# A nanobody against the lectin domain of Drosophila N-acetylgalactosaminyltransferase 12

The target is the ricin B-type lectin domain of putative inactive polypeptide N-acetylgalactosaminyltransferase 12 from Drosophila melanogaster.

Target sequence: ASGHVKTLEFPKKCLTINAKSQNLFLERCSTNNTLQNWTLTYVKDLRVAGNICAEVRPNLRLGYSFCHSLGGRQSWHYDSVSNQLMSNTKCLEFTDELNIFLAICDAANGKQRWILD

Starting nanobody, numbered sequentially along the chain: EVQLVESGGGLVQPGGSLRLSCAASGFTGYIVPPIGWVRRAPGKGEELVARLRTYDGDTSYADSVKGRFTISADISKNTAYLQMNSLRVEDTAVYYCARIGIRLGERNTVKVYWGQGTLVTVSS

The two are predicted to dock like this:
Amino acid sequence: ASGHVKTLEFPKKCLTINAKSQNLFLERCSTNNTLQNWTLTYVKDLRVAGNICAEVRPNLRLGYSFCHSLGGRQSWHYDSVSNQLMSNTKCLEFTDELNIFLAICDAANGKQRWILD
Amino acid sequence: EVQLVESGGGLVQPGGSLRLSCAASGFTGYIVPPIGWVRRAPGKGEELVARLRTYDGDTSYADSVKGRFTISADISKNTAYLQMNSLRVEDTAVYYCARIGIRLGERNTVKVYWGQGTLVTVSS
Repeated sequence: ASGHVKTLEFPKKCLTINAKSQNLFLERCSTNNTLQNWTLTYVKDLRVAGNICAEVRPNLRLGYSFCHSLGGRQSWHYDSVSNQLMSNTKCLEFTDELNIFLAICDAANGKQRWILD
Repeated sequence: EVQLVESGGGLVQPGGSLRLSCAASGFTGYIVPPIGWVRRAPGKGEELVARLRTYDGDTSYADSVKGRFTISADISKNTAYLQMNSLRVEDTAVYYCARIGIRLGERNTVKVYWGQGTLVTVSS
């Protein structure tokens, strides 16, 4: 397992920490990039480096922060049938490499489909 | 080489105040966007108390400390602070400074760096 979270539509594009913006973005997948090495844990958070968690911002953009293990904006569920990655009632969606956000879930929307490697 | 050193802990009475400091060194060549304070009480797990995003100054606090604790940073001194007011017995813990450090290069890496901790005891 590589720990990559890839778009289904573009499987060479990986969810990646953006150091400058503190948001997540899509970048070409690489095994030499620990900014892309995610684990979906038993407490249902999505982690890099053991204590860095994907986090939904109040404006529904996807960012990262220190893990707190209290659910909420750091709570994730992956539905392997629909390939949707969900936080609370909303689904992770992208429109381009720099725009990743939570939106109303729509299983027909290919921009909401992800592969967890 | 990377080092975080906490200071400012000690014994204080309930209702009192303390200011913790976290001096950083050895981060040349790193991007260090978030700063956090984590505490561990005896026999208890870790609690993220406060987080500061240096990019835009955004802050976040645990519910248990909101309105009483303030995180800040002095970038020119590479130092983060936690101002703790209206202290309670349940605030007794070892307080750790934490930073996310990102290094871009042939291999991009991200890691959480921790200090050694400073003890805060709130007792009458």

All structures and binding effects described here are computational predictions, not experimental measurements.

## The CDR3 loop and the CDR2 edge

The first trial makes the substitution T109Y in CDR3 of the starting design, and predicted affinity is much lower. The binder's Thr109 only grazes target Thr34 and Leu35. With tyrosine in its place, the nanobody cannot be positioned reliably, so the new contacts are unknown. A small, β-branched residue may support a loop shape that a bulky ring disturbs. The starting design remains the template, meaning the best design so far, against which each trial is compared.

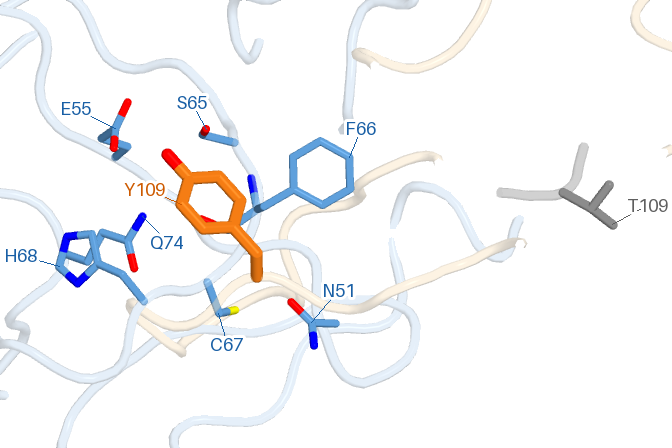
T109Y laid onto the template's pose, with the old side chain in gray, the new one in orange and target residues, including Asn51, Glu55, Phe66 and His68, in blue. These views use one predicted model apiece and draw its polar contacts as dashes; the description keeps to bonds found in a majority of the models.

One position earlier, N108G is expected to reduce affinity and is not kept. The binder's Asn108 forms a backbone-to-backbone hydrogen bond with target Thr34 and rests against target Leu35. Glycine still bonds to Thr34 through its backbone, but it loses the contact with Leu35, as does the binder's Ile102. Removing the side chain probably leaves this part of CDR3 more flexible and less snugly packed.

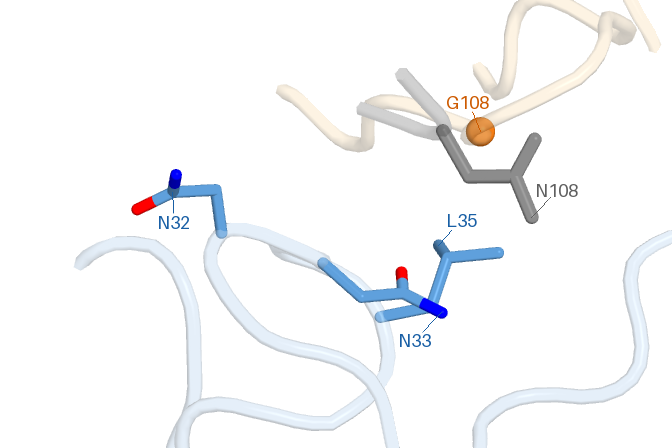
N108G beside target Asn32, Asn33 and Leu35.

In CDR2, R51Y leaves predicted affinity about the same. The binder's Arg51 lies against target Phe66. Tyrosine keeps that contact, touches target Ser65 and forms hydrogen bonds with target Glu55 and Arg57, while the binder's Arg53 and Tyr55 both reach target Ser21. Added contacts need not bring a net gain, perhaps because polar groups must give up water to make them. The template keeps arginine.

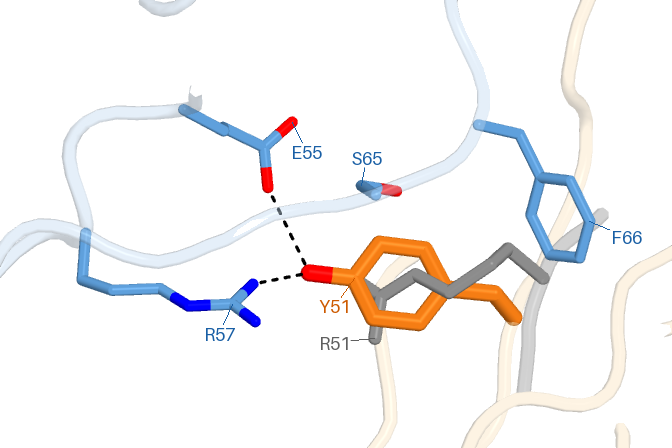
R51Y with target Glu55, Arg57, Ser65 and Phe66.

Back in CDR3, L104H is predicted to destabilize the complex severely. The binder's Leu104 makes only marginal contact with target Leu35, and the histidine variant yields no dependable binding geometry. So slight a contact does not explain so large a loss, although the nonpolar leucine could help to organize the loop itself. Leu104 stays.

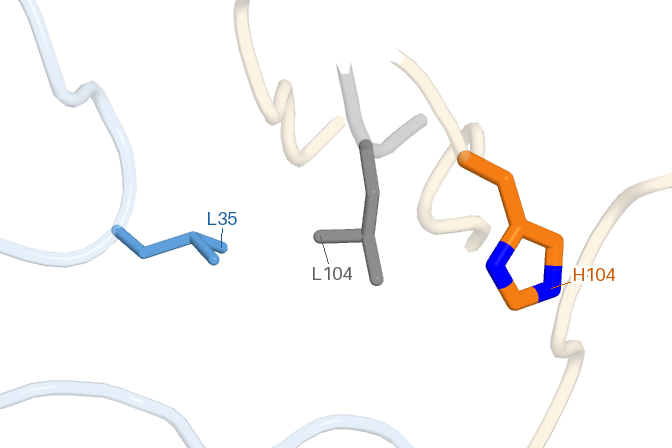
L104H near target Leu35.

The CDR3 substitution E106P is expected neither to help nor to hurt. Neither glutamate nor proline makes a lasting contact with the target. The loop apparently tolerates both the loss of a negative charge and a more restricted backbone at this point, but the substitution is not carried forward.

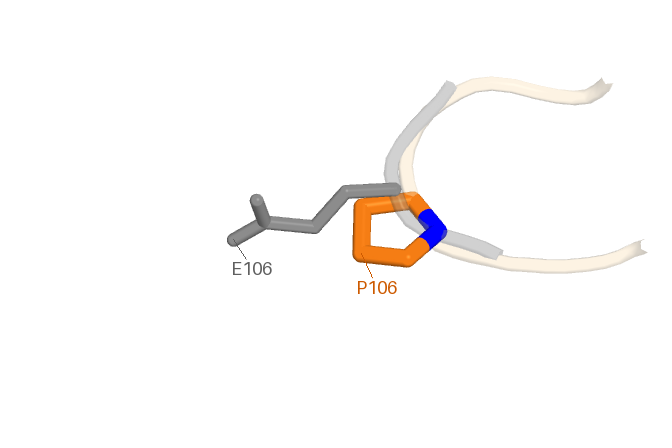
E106P, with no target residue close enough to be drawn.

With N108V, predicted affinity is far lower. In the template, Asn108 pairs its backbone with target Thr34 and touches target Leu35, whereas the valine variant has no trustworthy placement on the target. A hydrophobic residue might seem a good partner for leucine, but valine branches close to the backbone and restricts its angles. Since flexible glycine also falls short, asparagine may offer a combination of backbone geometry and side-chain fit that neither replacement supplies. It is retained.

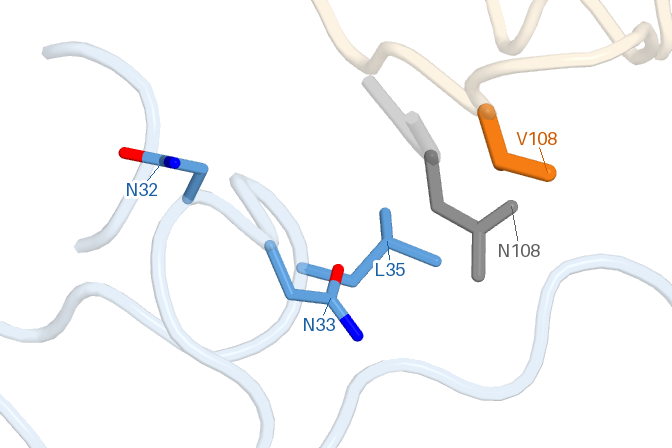
N108V with target Asn32, Asn33 and Leu35.

## CDR1 beside target Tyr64 and Phe66

The conservative substitution I35L has no appreciable effect on predicted binding. Isoleucine and leucine both just brush target Phe66, so moving the branch point of this binder side chain changes little at the interface. The template is unchanged.

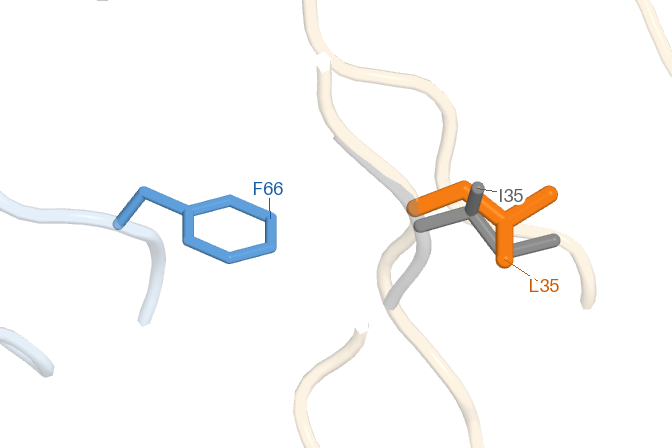
I35L near target Phe66.

Nearby, P33A is predicted to boost binding. Alanine contacts target Gln22 and Tyr64, just as proline does, and the differences appear in CDR2. There the binder's Arg51 gains a salt bridge with target Glu55, its Thr54 a hydrogen bond to target Gln22, and its Tyr55 a contact with target Ser21. Removing the rigid proline ring plausibly lets the neighboring loops settle more closely against the target. The P33A variant becomes the template.

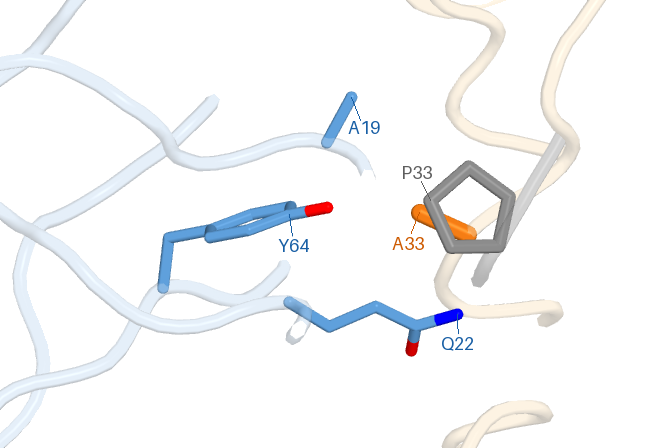
P33A with target Ala19, Gln22 and Tyr64.

## The base of CDR3 around target Ile52

On this template, V110Y is expected to reduce affinity sharply. The binder's Val110 sits among target Ile17, Leu35 and Ile52, with its backbone hydrogen-bonded to target Thr34. No reliable model of the complex emerges with tyrosine. A compact aliphatic side chain suits this hydrophobic cluster, and a long ring with a polar tip probably cannot fit. Valine stays.

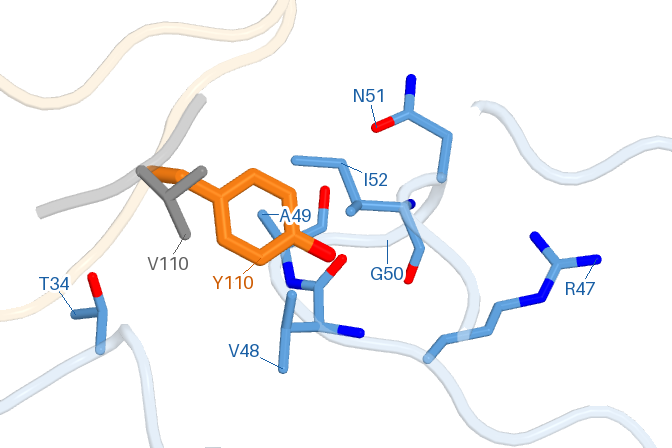
V110Y laid onto the template's pose, with target residues including Thr34, Val48, Ala49 and Ile52.

Predicted affinity is lower with A98S, which is set aside. At this binder position, alanine and serine both touch target Phe66, so the contacts alone do not account for the difference. One possibility is that the serine hydroxyl loses water beside the aromatic ring without finding a hydrogen-bonding partner.

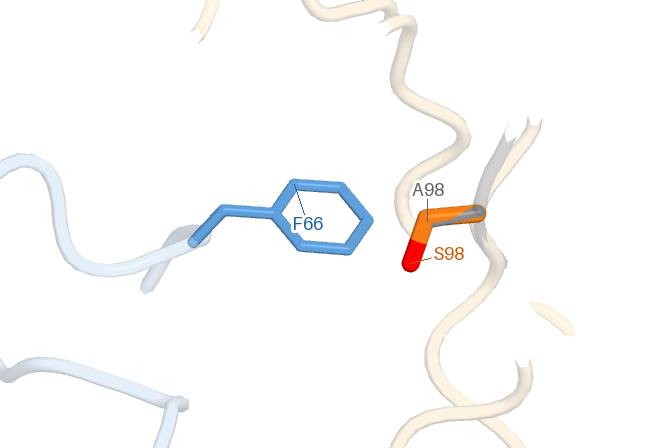
A98S beside target Phe66.

The substitution V112M is predicted to diminish binding greatly. The binder's Val112 fits against target Asn51, Ile52 and Phe66. Methionine still reaches Asn51 and Phe66 but loses Ile52. Although it is also hydrophobic, its long, flexible chain seems unable to reproduce the close fit of branched valine, and it is not adopted.

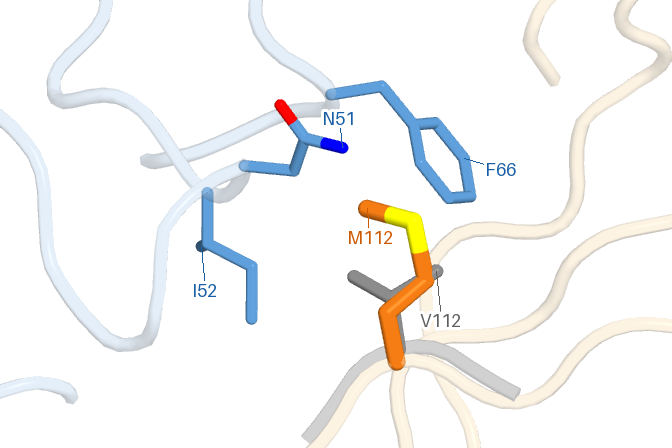
V112M with target Asn51, Ile52 and Phe66.

At the same position, V112F is also expected to hurt badly. Phenylalanine likewise keeps target Asn51 and Phe66 and gives up Ile52, and the salt bridge between binder Arg51 and target Glu55 disappears as well. Both larger residues lose the same hydrophobic partner, which suggests that this site selects for a compact shape. The template retains Val112.

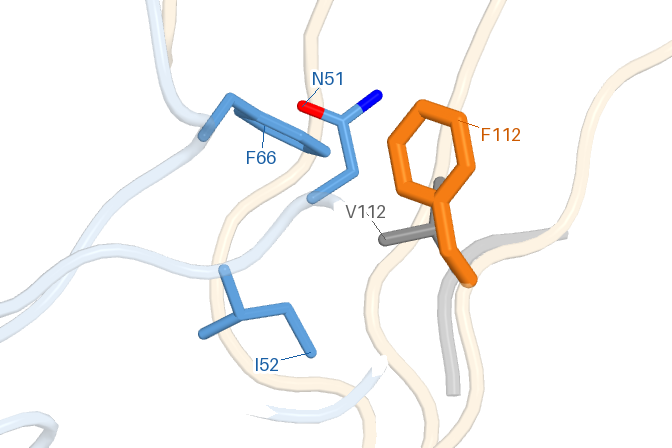
V112F with target Asn51, Ile52 and Phe66.

The next trial, I100W, is predicted to destabilize the complex markedly. The binder's Ile100 lies centrally, against target Ile52, Tyr64, Ser65 and Phe66, while the position of the tryptophan variant on the target is uncertain. The indole ring is probably too large for a space that isoleucine already fills, and the substitution is discarded.

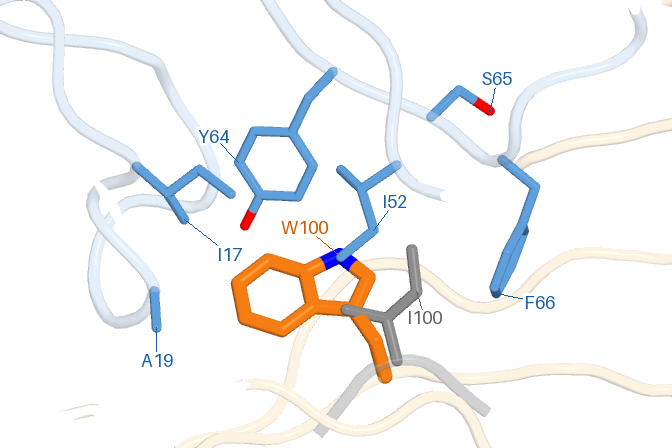
I100W with target Ile17, Ala19, Ile52, Tyr64, Ser65 and Phe66.

## CDR2 and the polar rim

In CDR2, R53H is expected to enhance affinity. The binder's Arg53 touches target Gln22 and Arg57, bringing like charges close together. Histidine, which is shorter and mostly uncharged at neutral pH, keeps the Gln22 contact and forms a hydrogen bond to the backbone of target Tyr64. The surroundings adjust: binder Asp56 replaces binder Thr54 as a hydrogen-bonding partner of Gln22, and binder Ala33 no longer contacts Gln22 or Tyr64. Relief of charge repulsion is a likely contributor, though it cannot be separated from these rearrangements. The template now carries P33A/R53H.

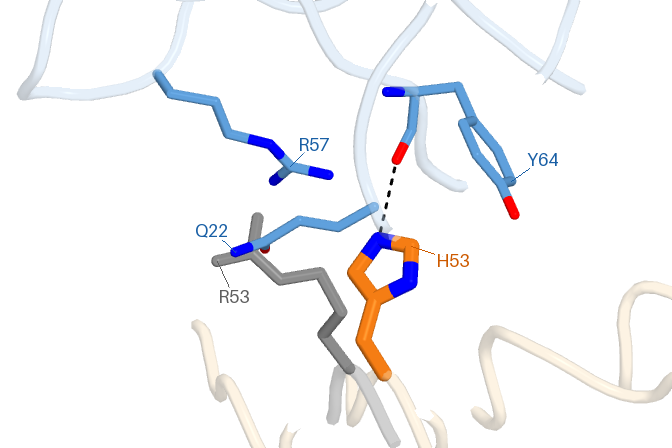
R53H with target Gln22, Arg57 and Tyr64.

With R51T, predicted affinity is essentially unchanged. In the current template, Arg51 forms a salt bridge with target Glu55, hydrogen-bonds to target Ser65 and leans on target Phe66. Threonine preserves only the Phe66 contact. Arginine, tyrosine and threonine all share that contact, and neither substitution shifts the outcome, so the polar interactions here appear to add little net benefit. Arginine remains in the template.

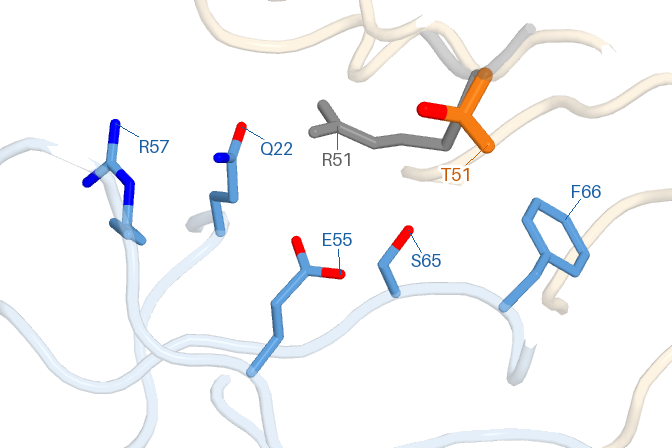
R51T with target Gln22, Glu55, Arg57, Ser65 and Phe66.

## CDR3 along target Thr34 and Leu35

Repeated on the P33A/R53H template, T109Y is again predicted to diminish binding strongly. The binder's Thr109 lightly touches target Thr34 and Leu35, whereas tyrosine finds no stable partner and the nanobody shifts on the target. Distant contacts are lost: binder Ile31 with target Ala19, binder Leu48 with target His68, and the salt bridge from binder Arg51 to target Glu55. A residue with little direct contact thus seems able to influence how the whole binder sits. Threonine is kept.

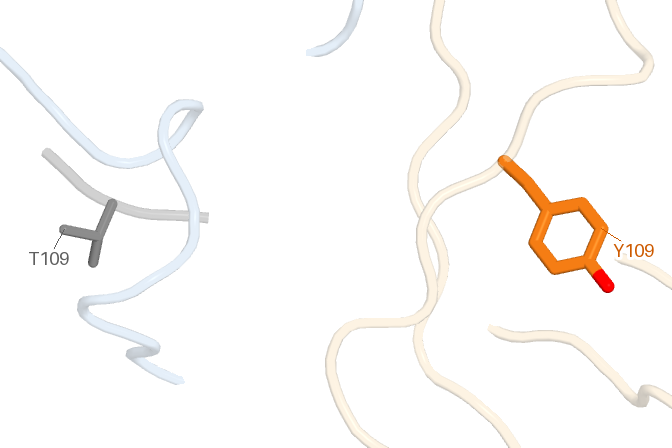
T109Y with the template binder laid onto the new pose and no target residue close enough to be drawn.

Next to it, V110A gives a much lower predicted affinity and is rejected. Where the binder's valine nestles against target Ile17, Leu35 and Ile52, alanine only skims target Leu35, Ala49 and Ile52, and the backbone hydrogen bond to target Thr34 is gone. The binder's Asn108 also loses its backbone pairing with target Asn32 and its contact with target Asn33. A new contact between binder Ile100 and target Ser65 does not compensate. Taken with V110Y, this suggests a narrow size requirement, with alanine too small to anchor the loop and tyrosine too large.

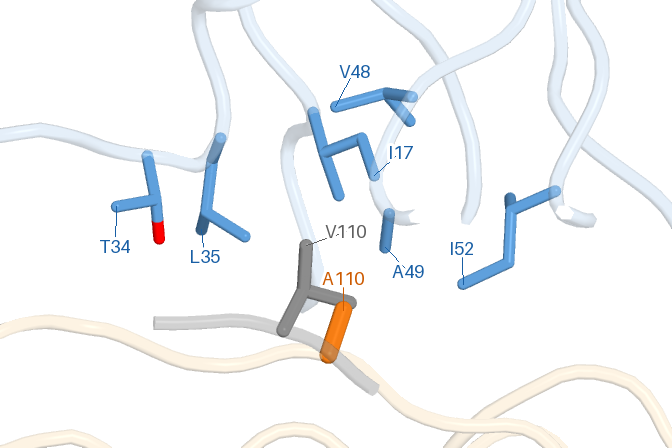
V110A with target Ile17, Thr34, Leu35, Val48, Ala49 and Ile52.

## CDR1 and the target's aromatic strand

In CDR1, P34F is predicted to stabilize the complex. The binder's Pro34 contacts target Tyr64 and Phe66, and phenylalanine keeps both while adding target Ser65. Binder Ile31 now reaches target Lys20. Binder His53 gains contact with target Ser21 and moves its hydrogen bond from the backbone of target Tyr64 to that of target Gln22. Meanwhile, binder Tyr55 leaves Ser21 and binder Arg51 loses its salt bridge to target Glu55, consistent with that bridge being dispensable. The phenyl ring probably covers the target's aromatic surface more fully than proline does, and a freer backbone may also contribute. The substitution is kept.

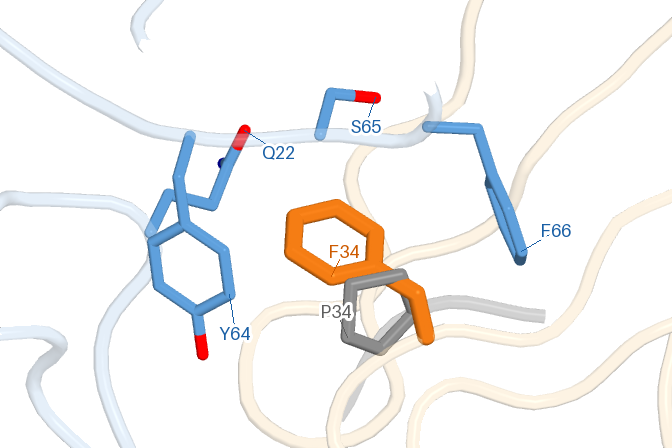
P34F with target Gln22, Tyr64, Ser65 and Phe66.

## The interface as a whole

The best design overall carries P33A/P34F/R53H. Its predicted affinity is much higher than that of the starting nanobody, and its interface is modelled with confidence.

Final sequence: EVQLVESGGGLVQPGGSLRLSCAASGFTGYIVAFIGWVRRAPGKGEELVARLHTYDGDTSYADSVKGRFTISADISKNTAYLQMNSLRVEDTAVYYCARIGIRLGERNTVKVYWGQGTLVTVSS

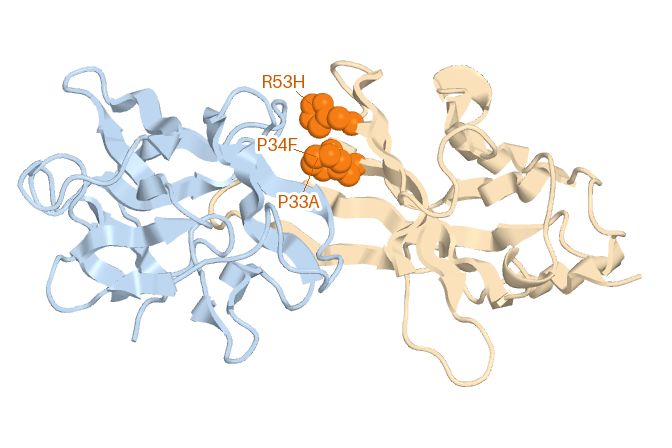
The final complex, with the target in pale blue, the binder in pale orange and the side chains changed by P33A/P34F/R53H as orange spheres.

The predictions favor a binder that covers this target's hydrophobic surface with compact nonpolar side chains from CDR3. Binder Val110 fits among target Ile17, Leu35 and Ile52, binder Ile100 and Val112 span target Ile52 and Phe66, and binder Ala98 rests on Phe66. The loop also needs to hold its backbone against target Thr34, with asparagine preferred at binder position 108.

In CDR1, the predictions favor a small residue in place of proline at position 33 and an aromatic ring at position 34, facing target Tyr64 and Phe66. In CDR2, they favor a polar, largely uncharged residue at position 53, with binder His53, Asp56 and Asp58 all hydrogen-bonded to target Gln22 in the final model. Binder positions 35, 51 and 106 tolerate the substitutions tried, without gain.

The changes to avoid, according to the predictions, are extra bulk at binder positions 100, 109, 110 and 112, a smaller side chain at 110, a hydroxyl at 98, histidine in place of Leu104, and a positive charge at 53 beside target Arg57. Binder Leu104 and Thr109 deserve particular care, because their scant contact with the target makes them look easier to replace than the predictions indicate.